User: The target is bacterial D,D-heptose 1,7-bisphosphate phosphatase: MPRAVFLDRDGVLIEDKHYLRHPDQVALLPGVPAGLERLLQAGFLPVVVSNQSGVGRGYFTEAEVDAVHARLQALLAARGIPLAHFYYCPHAPAKTPDEPGCACRKPAPGLILAAVSELGICLSDSYMIGDKRSDVGLGRAVGIPAILVTTGHGATELQRPGPTPDHVAADLDAAARWIVAREKARIRS
The starting binder is a 65-residue minibinder: MSEEERERLRAEIIKRAEALGVIIEAAERNRNKPKRVSVITPEHLEEIAREVLEEIRKILERLKQ

Co-folded model of the target and the binder:
């Protein structure tokens, strides 16, 4: 059973641009190719899990989300790095506190649970990496370690209350290095 | 160029070919999947393949020197 590293898209893999909708807006963050390569070499399956509420809000379409993902795939594949699995929640947030939210909008676990079911992931050997407290909350909701990166919103998120991450890393490569070191310590007896 | 560098360039070709193969297999598996999974169209896959093949072409030119 493959083990995964679940990754937010915006602020972790690519620059966070407000309601990003066009492939030309996709820019890799520093350390992303190196971090992904490190995770792949350690035997982890990278799986993107993101909230794309712009779809439900009517700001862009699912086809535009797919085109953004294809552009990200092209940039990484040109560097020899496969990123093949993208899960996203298209729903707008609940309009009021009394309305039920969807099961897939992070920190609700629906995206991870779908990926686990469809890809046959060993969840207990998996990790979550994100730049927001909702990503840390997602890791807690499914019982996996959560790393907060200080790219994107991460530095600001650390100034706010919320679920405590298992580790804080400067970027994706630093998070990947921490995961690999933790796995070596767990395996070594 | 040295044989060590030639081996490194050959490995870079293999790495890119393997990455494209992984993406193709995932795209085929996901063609009719539910909305919450991204669907890569044939046009998207063509763009990805074109970028990968151009990088391989550049490496092959270096190997001819």
């Amino acid at each position: 059973m493959p083990r995964a590293v679940f990754l937010d898209r915006d602020g972790v893999l690519i620059e966070d641009k407000h309601y990003l909708r066009h492939p030309d807006q996709v820019a890799l963050l520093p350390g992303v190719p190196a971090g992904l390569e490190r995770l792949l070499q350690a035997g982890f399956l990278p799986v993107v899990v993101s909230n794309q509420s712009g779809v439900g809000r009517g700001y862009f379409t699912e086809a535009e989300v797919d085109a953004v993902h294809a552009r990200l795939q092209a940039l990484l594949a040109a560097r020899g790095i496969p990123l093949a699995h993208f899960y996203y929640c298209p729903h707008a947030p609940a309009k009021t506190p009394d309305e039920p939210g969807c099961a897939c909008r992070k920190p609700a676990p629906g995206l991870i649970l779908a990926a686990v079911s469809e890809l046959g992931i060993c969840l207990s050997d998996s990790y979550m990496i994100g730049d927001k407290r909702s990503d840390v909350g997602l890791g807690r909701a499914v019982g996996i370690p959560a790393i907060l990166v200080t790219t994107g919103h991460g530095a600001t998120e650390l100034q706010r209350p919320g679920p405590t991450p298992d580790h804080v890393a400067a970027d994706l490569d630093a998070a990947a290095r921490w995961i690999v070191a933790r796995e070596k310590a767990r395996i070594r007896s | 160029m040295s044989e060590e560098e030639r081996e490194r360039l050959r490995a870079e070709i293999i790495k890119r070919a393997e990455a494209l193969g992984v993406i193709i297999e995932a795209a085929e598996r996901n063609r009719n999947k539910p909305k919450r999974v991204s669907v890569i169209t044939p046009e998207h896959l063509e763009e990805i393949a074109r970028e990968v093949l151009e990088e391989i072409r550049k490496i092959l030119e270096r190997l001819k020197q």
Where does it sit?

Model: Its two helices cover the target helix carrying A70, Q73 and A78 and the loop around P82, while its connecting loop pairs with the target strand at F86 and Y88. All structures and binding outcomes here are computed, not measured.

User: What is the net effect of the binder mutation H44→Q?

Model: Essentially none is predicted. On helix 2, histidine packs against target D66, A67 and A70, while glutamine keeps only A70, so the other contacts seem dispensable. The starting design remains the parent, the best so far.

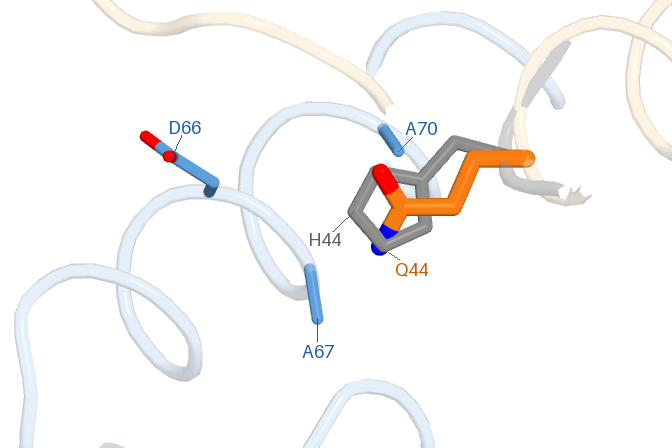
H44→Q near target D66, A67 and A70, with the old side chain gray, the new one orange and target residues blue. Only one of the repeated predictions is pictured each time, with dashes for its possible hydrogen bonds; only those that persist from model to model count as bonds in the text.

User: Would K15→R + R36→E strengthen the grip?

Model: No, the predicted grip is far weaker, with no reliable pose. In the parent, K15 on helix 1 forms a salt bridge with target E37, and loop residue R36 lies against target P90, C104 and L111. Reversing the charge at 36 is the harsher change, but neither is tested alone.

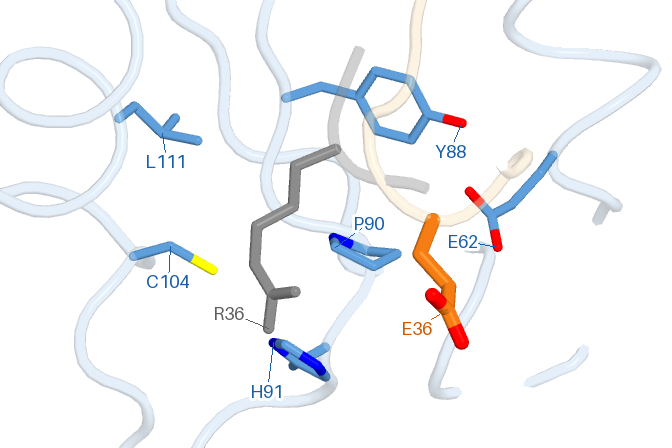
R36→E laid onto the parent's pose, near target Y88, C104 and L111.

User: Does the E51→V variant bind less well than the parent?

Model: No, it is predicted to bind better and becomes the parent. This helix 2 position trades a salt bridge with target R71 and contact with A74 for packing against A78. A compact nonpolar group probably suits that alanine-rich surface.

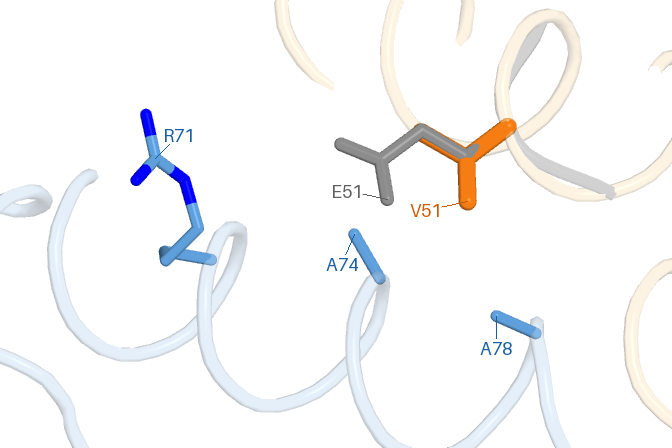
E51→V near target R71, A74 and A78.

User: Tell me plainly whether V22→R + S38→A helps or harms.

Model: It harms predicted binding greatly. Position 22 on helix 1 still touches target P82. In the loop, alanine keeps the backbone pairing with target F86 but loses serine's hydrogen bonds to D66 and H69. The missing hydroxyl may be responsible, though the added charge could be too.

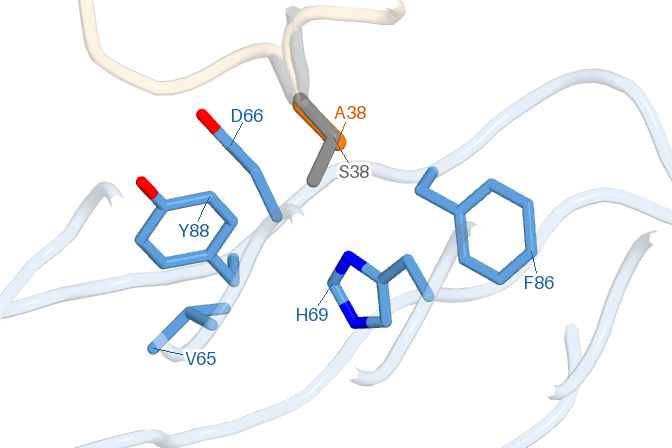
S38→A near target D66, H69 and F86.

User: What is the net effect of R16→L + V37→S?

Model: A predicted loss. On helix 1, leucine touches target A78 and G80 but cannot make arginine's hydrogen bond to the A78 backbone. Serine in the loop still meets target Y87, with less nonpolar surface. Binder I23, A26 and I40 also lose contacts, suggesting a wider shift.

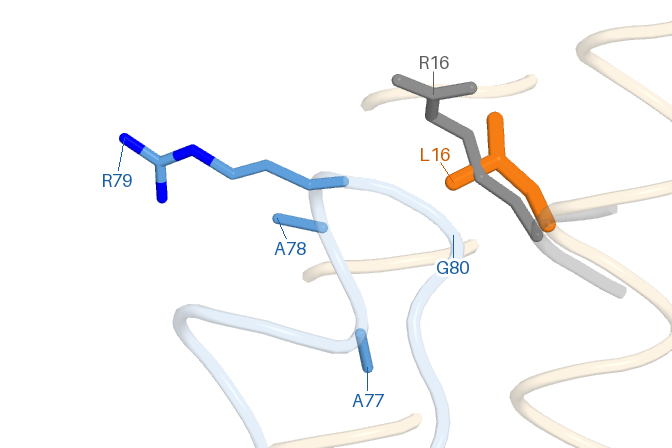
R16→L near target A78, R79 and G80.

User: Would S38→R + E55→D tighten the hold?

Model: No, the modelled hold is much weaker. Arginine at 38 has no lasting contact, and the backbone pairings with target F86 and Y88 both go, perhaps because it is too bulky. The shorter aspartate on helix 2 only grazes target A78.

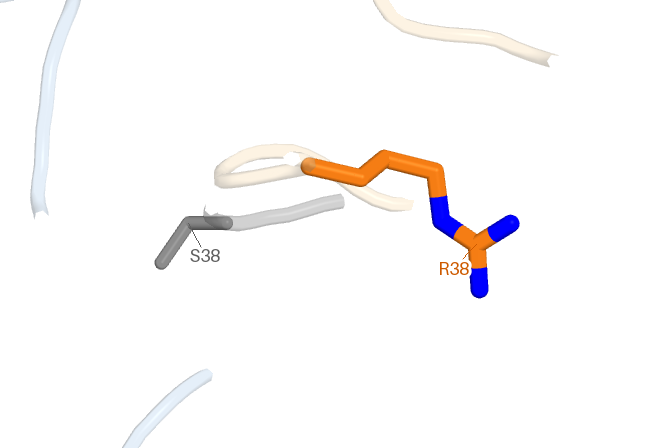
S38→R with the parent laid onto the new pose and no target residue close enough to draw.

User: Does I40→L + I48→R bind less well?

Model: Yes, far less well in the prediction, which finds no dependable pose. Both parent isoleucines, in the loop and helix 2, rest on target A70 and Q73, and I48 also on A74. Burying a charge there is plausibly costly, but the mutations aren't separated.

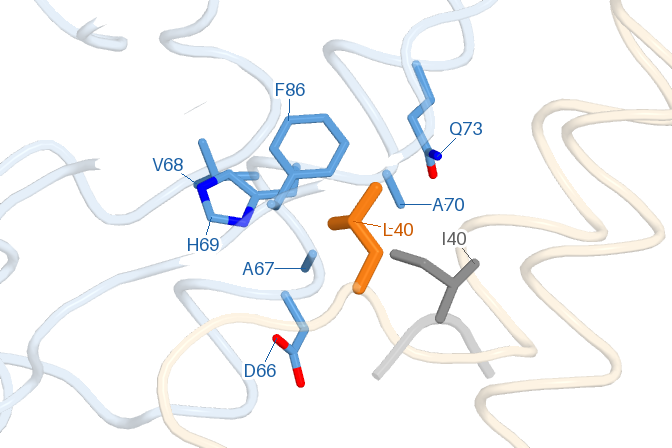
I40→L laid onto the parent's pose, near target H69, A70 and Q73.

User: Does I23→L + N30→Y help or harm?

Model: It helps predicted binding greatly, and both carry into the new parent. On helix 1, leucine keeps target Q73 and adds A84. Asparagine made no stable contact, whereas tyrosine packs against and hydrogen-bonds to target H85. Binder R29 now reaches target E118 and L119, although I40 and I48 lose some packing. This design alone cannot divide the credit.

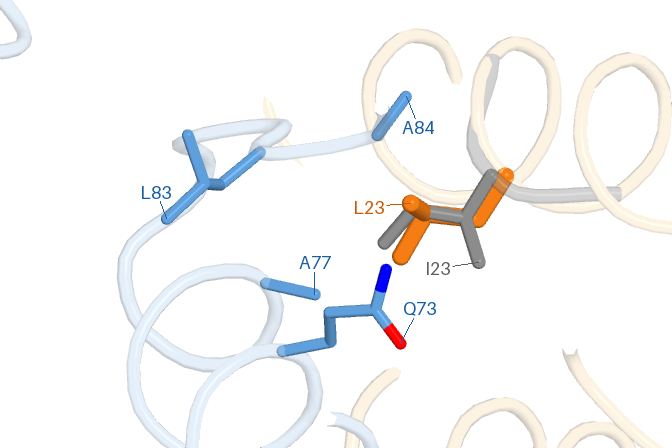
I23→L near target Q73, A77 and A84.

User: What does A19→S + L23→P do overall?

Model: It brings a large predicted loss and no credible pose. Serine puts a polar group where alanine meets target G80 and P82. Proline replaces the leucine lying on target Q73 and A84, and probably distorts helix 1.

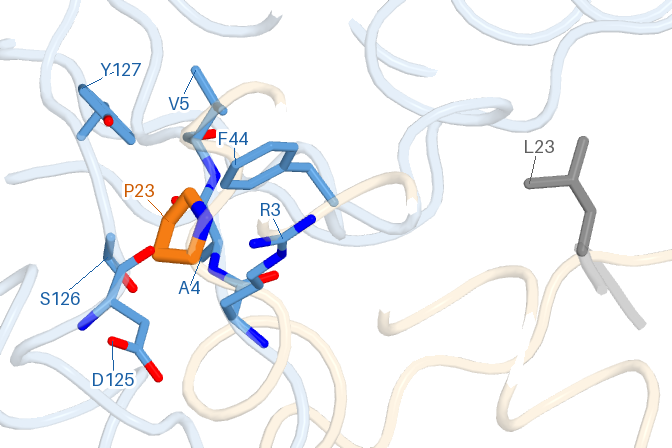
L23→P laid onto the parent's pose, with target R3, F44 and Y127 among the residues drawn.

User: Would A19→F strengthen the grip?

Model: No, predicted binding falls sharply and the pose becomes uncertain. Alanine sits close against target G80 and P82, likely leaving no room for a ring.

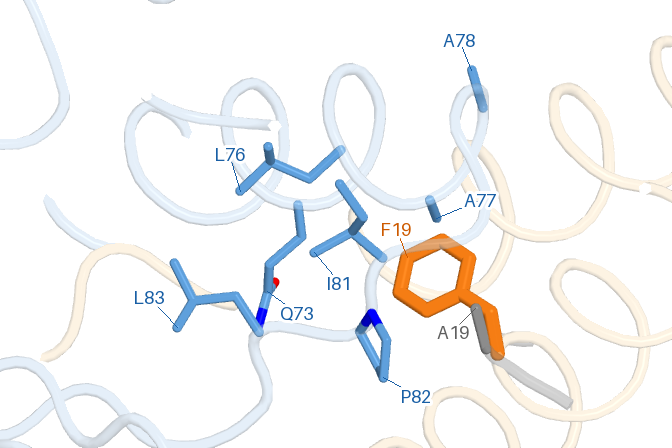
A19→F laid onto the parent's pose, near target A77, I81 and P82.

User: Is L23→F + I40→L a poorer binder?

Model: Yes, it is predicted to bind less well. Phenylalanine adds target A77, P82 and L83, and leucine at 40 adds A70. However, binder A26 leaves target A84, and R29 loses its hydrogen bond. The ring may displace helix 1, so more contacts need not mean a better fit.

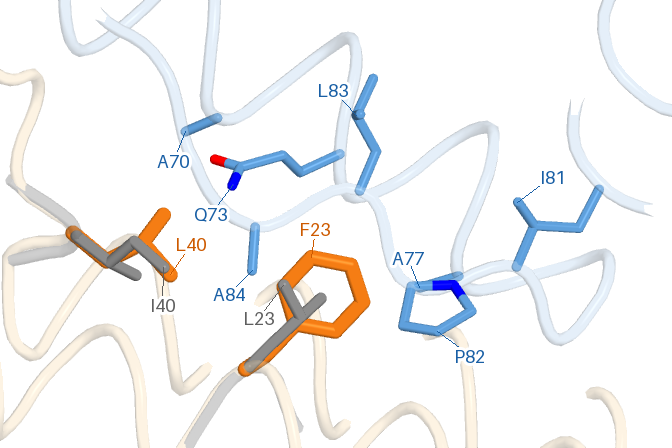
L23→F + I40→L near target A70, Q73, P82 and A84.

User: Plainly, does V39→S help or harm?

Model: Neither, really, in the prediction. Both loop residues merely brush target D66. Binder R29's hydrogen bond to target E118 disappears without apparent cost. The parent stays.

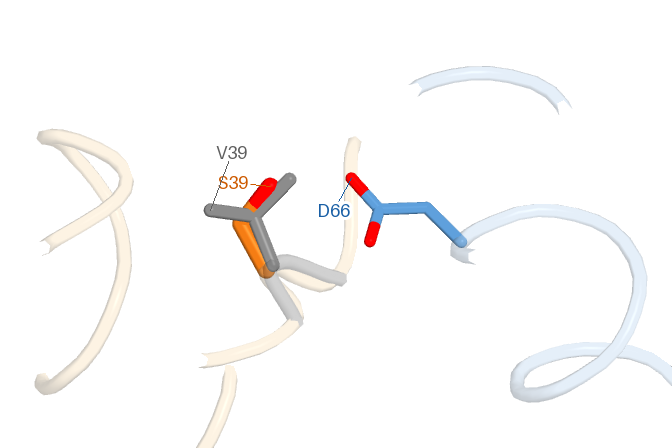
V39→S near target D66.

User: What is the net effect of L23→I?

Model: A large predicted loss. Isoleucine keeps target Q73 but loses A84, probably because it branches closer to the backbone. With Y30 still present, this reversal shows that leucine itself matters in this parent.

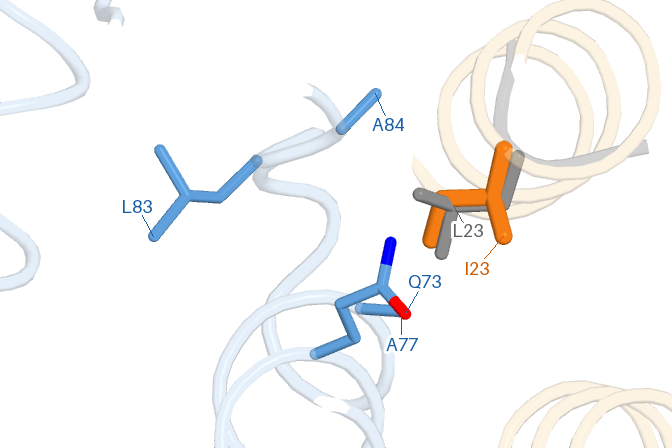
L23→I near target Q73, A77 and A84.

User: Would Y30→R + R36→F improve the grip?

Model: No, the computed grip is far weaker. Arginine at 30 gains a salt bridge with target E118 and new hydrogen bonds, but lacks tyrosine's packing on H85. Phenylalanine keeps the backbone pairing with target Y88 but loses L111. Binder R29 also loses its contacts, perhaps displaced by the neighboring arginine. Either mutation could be responsible.

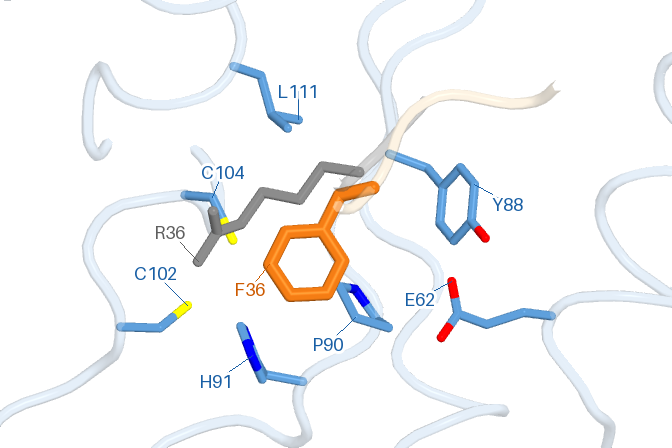
R36→F near target Y88, C104 and L111.

User: Does R29→V bind less well?

Model: Yes, less well, as modelled. Arginine reaches from helix 1 to the target's E118 backbone and L119, while valine appears too short. Since V39→S loses that hydrogen bond harmlessly, the L119 packing may matter more.

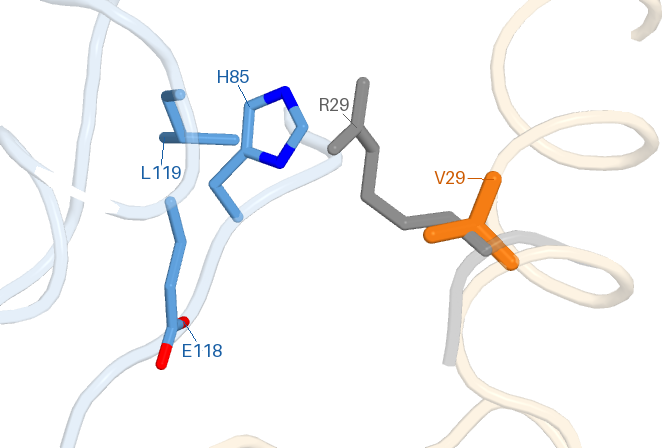
R29→V near target H85, E118 and L119.

User: Which design is best overall?

Model: The one carrying I23→L + N30→Y + E51→V, with a confidently modelled interface and far better predicted binding than the start: MSEEERERLRAEIIKRAEALGVLIEAAERYRNKPKRVSVITPEHLEEIARVVLEEIRKILERLKQ

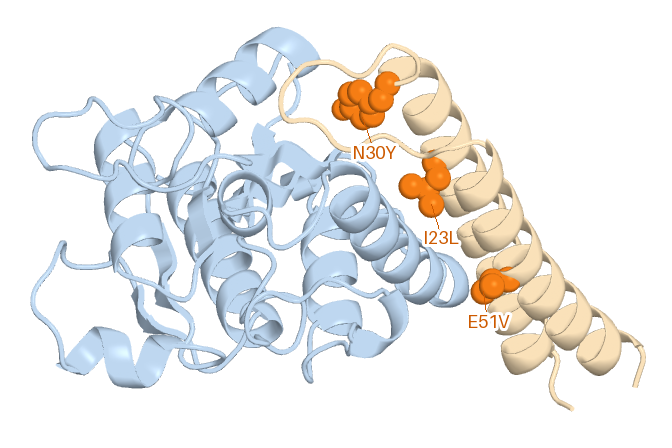
The final complex, target pale blue and binder pale orange, with side chains that differ from the start as orange spheres.

User: So what does this target want from a binder?

Model: On helix 1, the predictions favor a small residue at 19 against target G80 and P82, leucine at 23 against Q73 and A84, and a long arginine at 29 reaching L119. On helix 2, they favor valine over glutamate at 51, against target A78. Binder positions 39 and 44 tolerate the polar replacements tried.

Evidence from combined mutations is less certain. It favors tyrosine at 30 on target H85, arginine at 16 beside A78, and nonpolar side chains at 40 and 48 on the target helix. It also supports keeping the loop paired with the target strand, with arginine at 36 and a small hydroxyl at 38 for target D66 and H69.

The predictions argue against bulk at 19 or 38, isoleucine or proline at 23, charge at 48, and adding contacts at the expense of the existing fit.